How does a small protein grip an oily patch surrounded by acidic side chains? That is the problem at this site on the uncharacterized 14.6 kDa protein in the sodA1 3' region of Leptolyngbya boryana, which our minibinder faces with two helices.

Target: MQTLAQMDILVVDDDPDTRDLLRFMLEDEGAIVTVAPNAKEALSLLERELPKLLVSDVAMPEMDGFELIGRVRELPKGETLPAIALTAYAREEDRQAALRSGFNDYLTKPVDPLELIRLVQQYCLAFPPDA

Starting binder: STVRITVRFEGDDPEQLRQAVEWILRFARRLGLDVEVRVEGDTVTIEVRGLSPRQATAIAAYVRIIARELGLEVRVEVETD

The predicted pose of the binder on its target:
């Protein structure tokens, strides 16, 4: 059951519980997971090497996920990096804002483990590493 | 060695309590873990046995996330078996 084997995934969330949960779920599927507690640290990592997938919280202090993804889309090869937003808001306008900001998809919190894995698989397998 | 987690949710909205239980059970079942649920008035107790330390960290994290999102009071106890 290693559906994400060798997939490098970066998870950005200021909540340590969310980082712990998402790391476990993705590593349990074989992914190589890096976590960042804020957008500035995430950008530092992204500027060095892009992962195969970015999963980022939207509501973060100082630099939020909307600003983060905007910066990412300006990086070399960052325009095509698959990115999933985590949002606490279920309203249609909040979902559309995430997509307009540059995310490819979104999940509402609290994160359903089965939906997370399904969505991550969708984007990792659709954009394979070193194709 | 394995770990046991005991989770106590309290709330006055039965639907939110049911929803929290449902999500925890789905996650625990995905992991193949033994789960026991008891309902006593406005309190629901969930006990999960046979966890690795990594699984315990993940379930405890998910439980706290659910409680915050649904506005439930929660207590989590983790014990080595």
């Amino acid at each position: 059951m290693q559906t994400l084997a060798q997939m490098d995934i970066l998870v950005v969330d200021d909540d340590p519980d969310t980082r712990d949960l998402l790391r476990f779920m993705l590593e349990d599927e074989g992914a190589i997971v890096t976590v960042a507690p804020n957008a500035k640290e995430a950008l530092s990592l992204l500027e060095r090497e892009l992962p195969k997938l970015l999963v980022s919280d939207v509501a973060m202090p100082e630099m939020d996920g909307f600003e983060l993804i905007g910066r990412v889309r300006e990086l070399p090869k960052g325009e095509t990096l698959p990115a999933i937003a985590l949002t606490a808001y279920a309203r249609e306008e909040d979902r559309q804002a995430a997509l307009r900001s540059g995310f490819n998809d979104y999940l509402t919190k609290p994160v359903d483990p089965l939906e997370l894995i399904r969505l991550v698989q969708q984007y990792c397998l659709a954009f394979p590493p070193d194709a | 060695s394995t770990v046991r987690i005991t989770v106590r949710f309290e709330g006055d909205d039965p639907e939110q309590l049911r929803q929290a239980v449902e999500w925890i059970l789905r996650f625990a079942r995905r992991l193949g873990l033994d789960v026991e649920v008891r309902v006593e008035g406005d309190t629901v107790t969930i006990e999960v046995r046979g966890l690795s330390p990594r699984q315990a960290t993940a379930i405890a994290a998910y439980v706290r996330i659910i409680a915050r999102e649904l506005g439930l009071e929660v207590r989590v106890e983790v014990e080595t078996d």

All structures and outcomes here are computed, with designs judged at the interface, and none is measured. Each variant is built from and compared with the working design, the best so far.

What does F27I/I65L do to the starting binder?

Prediction: Computed binding goes down. In the binder's first helix, Phe27 touches target Leu21, Phe24, Met25 and Pro113, whereas the smaller isoleucine reaches only Met25. In the second helix, leucine at 65 loses target Thr18. Thinner packing at either position could be responsible.

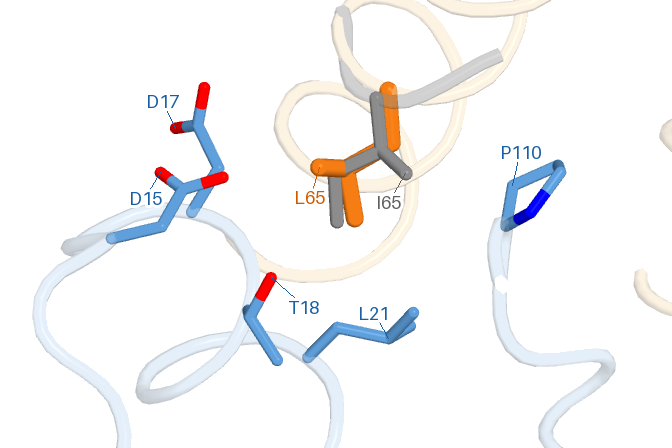
I65L near target Asp17, Thr18 and Leu21, with the old side chain gray, the new one orange and target residues blue. Here and below, any dashes link polar atoms that lie close in one sampled model; only those that persist from model to model count as bonds in the text.

How does W23V/T57H/A58V/E69W fare?

Prediction: It scores far below the working design. Binder His57 hydrogen-bonds to target Asp20, and Trp69 spreads over target Ala88, Lys109 and Pro110. The binder's first helix, however, lets go: position 23 leaves Pro110, Arg26 loses its salt bridge to target Asp112, and Phe27 slips off target Leu21 and Phe24. These losses probably outweigh the gains.

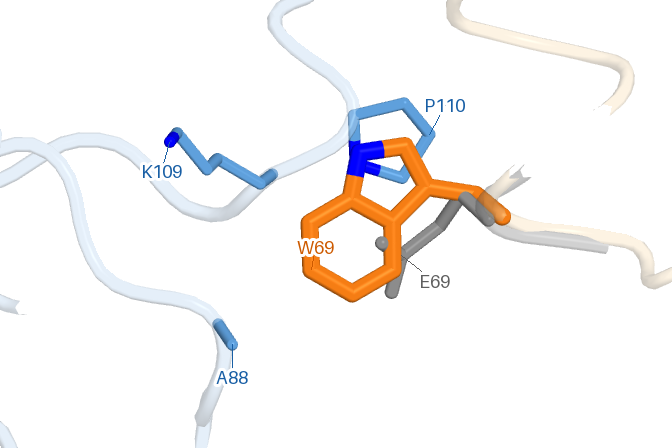
E69W beside target Ala88, Lys109 and Pro110.

What about F27I/Q55E/E69Y?

Prediction: The set is tolerated, with no real gain, and is not kept. Binder Ile27 touches target Met25 and Pro113 but misses Leu21 and Phe24. Binder Glu55 and Tyr69 keep their predecessors' target partners, Phe24 and Pro110 respectively.

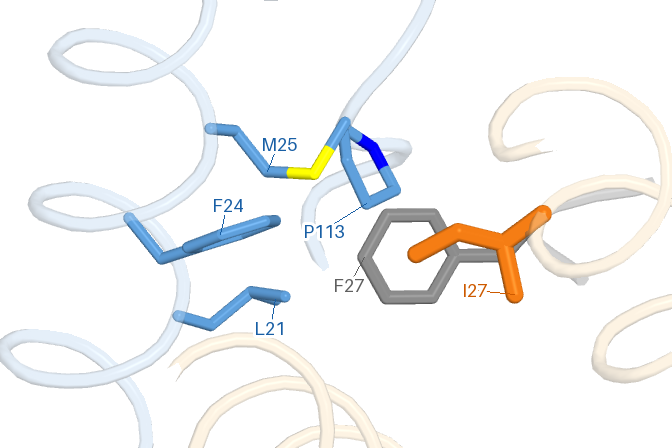
F27I among target Leu21, Phe24, Met25 and Pro113.

Where does F27W/L31S/E69I land?

Prediction: It comes out far behind. The binder cannot be placed reliably, so its new contacts are unknown. Tryptophan may crowd the space that binder Phe27 fills, while serine removes the leucine that rests on target Phe24, but the effects cannot be separated.

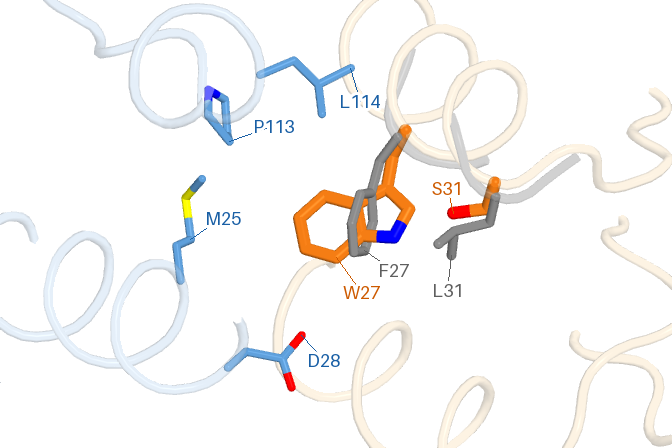
F27W/L31S near target Met25, Asp28, Pro113 and Leu114, with the old binder laid onto the new pose.

What happens with Q19A/F27I/T57K/E69Y?

Prediction: It scores slightly above the start and becomes the working design. Binder Ala19 makes no lasting contact, and Lys57 only grazes target Asp20. Binder Tyr69 and now Ile66 lie against target Pro110, while binder Trp23 gains target Asp112. Fuller coverage of this loop may offset the shorter reach of Ile27, though no single replacement can take the credit.

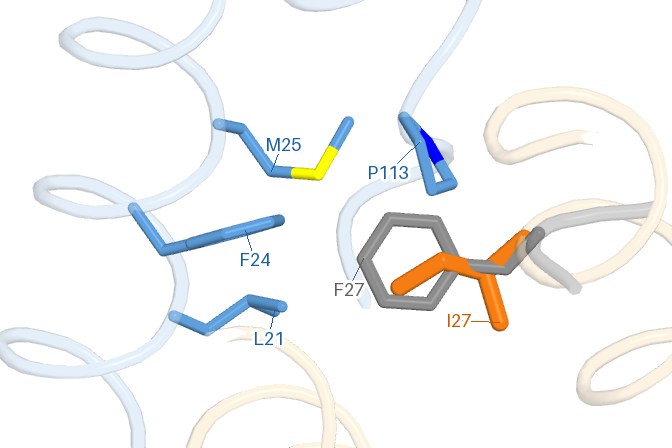
F27I with target Leu21, Phe24, Met25 and Pro113.

How does A19Q/I59F compare?

Prediction: This variant underperforms in silico. Neither position holds a target contact before or after, although binder Trp23 loses target Asp112. The effect is presumably indirect, perhaps from fitting a larger ring into the second helix.

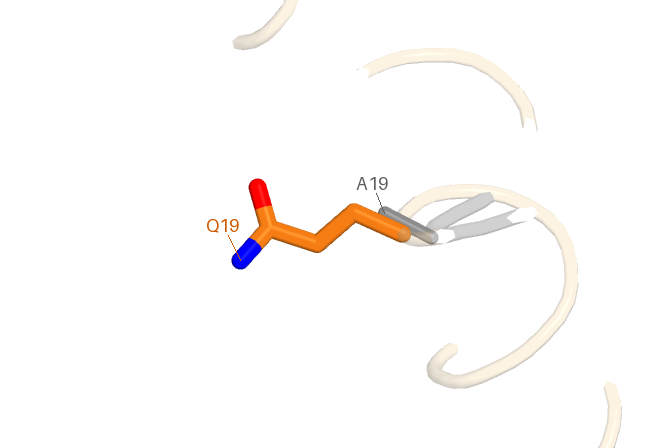
A19Q, with no target residue close enough to draw.

And A19Q/I66M?

Prediction: The pair is damaging. Binder Ile66 rests on target Pro110, and methionine does not maintain that contact. A flexible chain may sit less steadily on the proline ring than a branched one, but position 19 changes too.

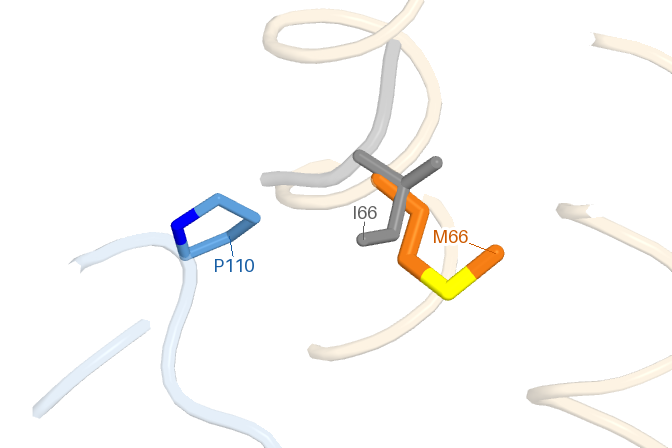
I66M near target Pro110.

What is the effect of R29E/R30Y/Y62W/Y69F?

Prediction: Computed binding goes up, and all four replacements carry forward. At binder position 30, tyrosine trades a salt bridge with target Glu29 for a hydrogen bond, keeping target Leu114 and adding Met25. At 62, tryptophan gives up a hydrogen bond to the backbone of target Val111 and instead leans on that residue, along with Leu21 and Pro113. Binder Phe69 stays on target Pro110, and the binder's own Glu29 has no steady partner. Broader aromatic cover of the nonpolar surface is a plausible explanation.

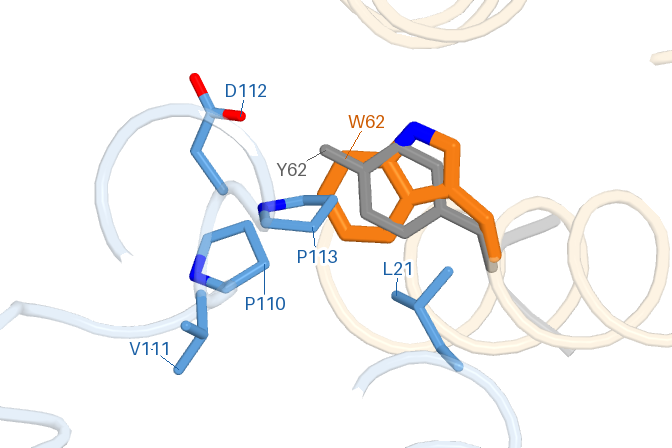
Y62W among target Leu21, Pro110, Val111, Asp112 and Pro113.

What does A60R do alone?

Prediction: Computed binding holds level, so alanine stays. Although position 60 lies in the binder's second helix, neither side chain engages the target, and the added positive charge finds no steady acidic partner there.

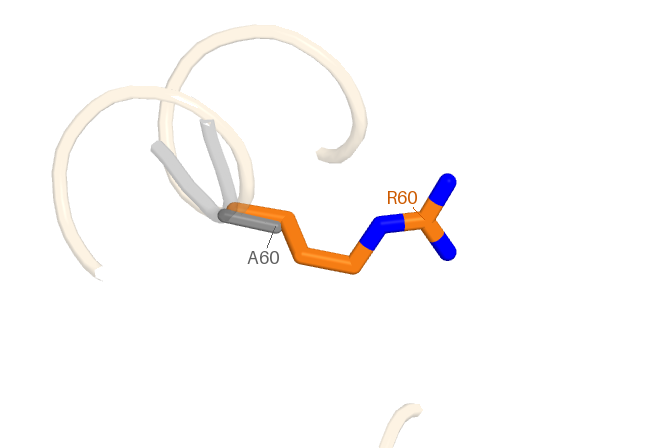
A60R, with no target residue near enough to show.

How about R8E/A60R/F69Y?

Prediction: It roughly ties with the working design, which stands. Binder positions 8 and 60 remain out of contact, and Tyr69 sits on target Pro110 as phenylalanine does. The ring appears to serve with or without a hydroxyl.

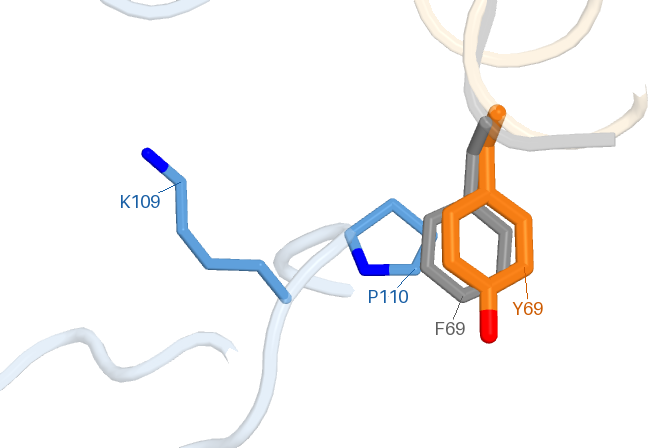
F69Y beside target Lys109 and Pro110.

Where does V7I/A19Q/V78I come out?

Prediction: About even, so it is not adopted. Binder positions 7 and 78 lie in strands and, like 19, have no steady target partner. Elsewhere, binder Trp62 gains target Asp112 while Ile27 loses target Met25.

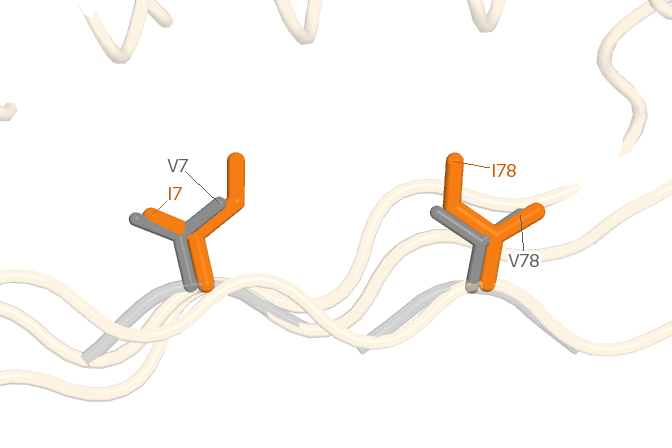
V7I/V78I, with no target residue within drawing range.

What follows from W23I/R54W/A58S?

Prediction: Computed binding drops sharply, and no trustworthy arrangement of the complex emerges. In the working design, Trp23 covers target Pro110, Arg54 and Ala58 touch target Phe24, and Arg54 also pairs with target Glu27. Disturbing both regions at once may be too much.

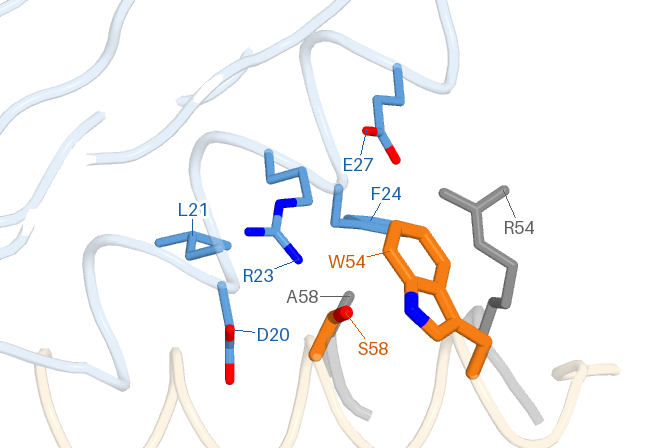
R54W/A58S near target Asp20, Leu21, Arg23, Phe24 and Glu27.

How does V7I/A19Q perform?

Prediction: It comes out slightly ahead and becomes the working design. Neither residue settles against the target. Binder Arg26 gains a salt bridge to target Glu115 and Trp62 reaches target Asp112, while Ile27 loses target Pro113 and Leu114. The contacts do not clearly explain this small edge, which is absent when V78I is included.

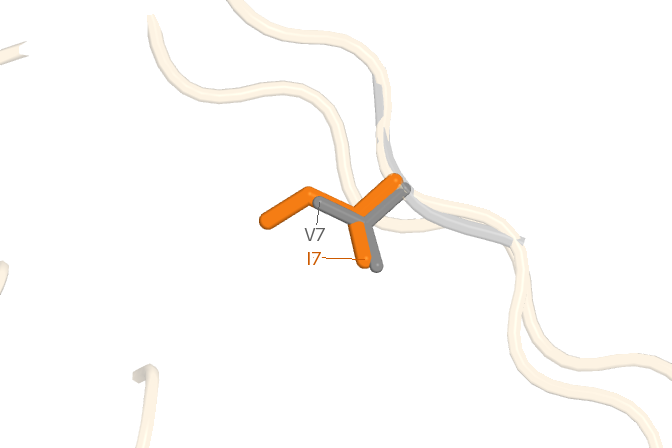
V7I, with no target residue close enough to appear.

What does L31K change?

Prediction: It scores far below the working design. Binder Leu31 rests on target Phe24, whereas lysine forms salt bridges with target Asp28 and Glu29. Binder Trp23 also loses target Pro110, and Arg26 loses target Glu115. Charged groups are costly to pull out of water, so the new pairs probably cannot repay the lost packing.

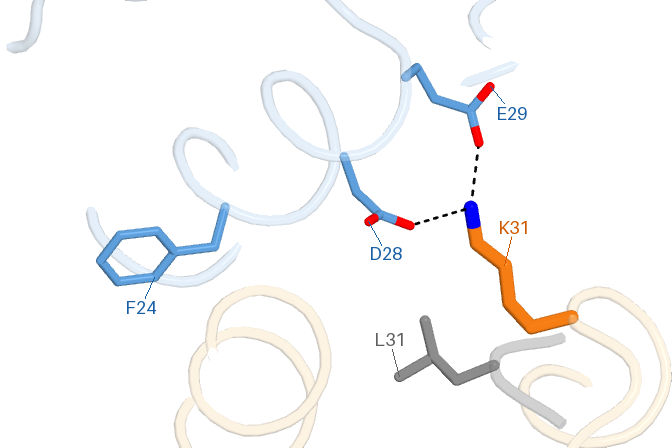
L31K beside target Phe24, Asp28 and Glu29.

The best design overall carries V7I/F27I/R29E/R30Y/T57K/Y62W/E69F. It scores far above the start, with a confidently predicted interface.

Final binder: STVRITIRFEGDDPEQLRQAVEWILRIAEYLGLDVEVRVEGDTVTIEVRGLSPRQAKAIAAWVRIIARFLGLEVRVEVETD

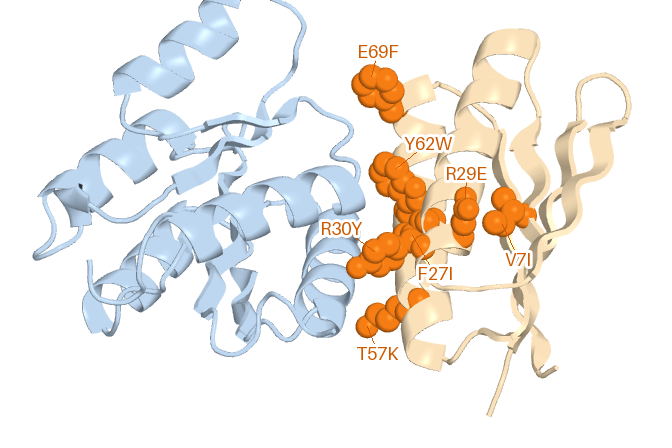
The final complex, with the target pale blue, the binder pale orange and side chains that differ from the start as orange spheres.

The predictions favor a binder that covers the target's nonpolar surface with rings: Trp23, Trp62 and phenylalanine or tyrosine at 69 around target Pro110, and Tyr30 against target Met25 and Leu114. These were tested in groups, so their individual worth is uncertain. The clearest single case is binder Leu31, whose hydrophobic side chain meets target Phe24 along with binder Ala58. Isoleucines at binder positions 27 and 65 fill out the packing.

Around that patch, the favored design keeps arginines facing the target's acids: Arg26 with Asp112 and Glu115, Arg54 with Glu27, Arg64 with Asp17, and Arg68 with Asp15 and Asp17. The predictions argue against trading the packing at 31 for charge and, less directly, against shrinking binder Trp23, since both variants that do so fall far behind.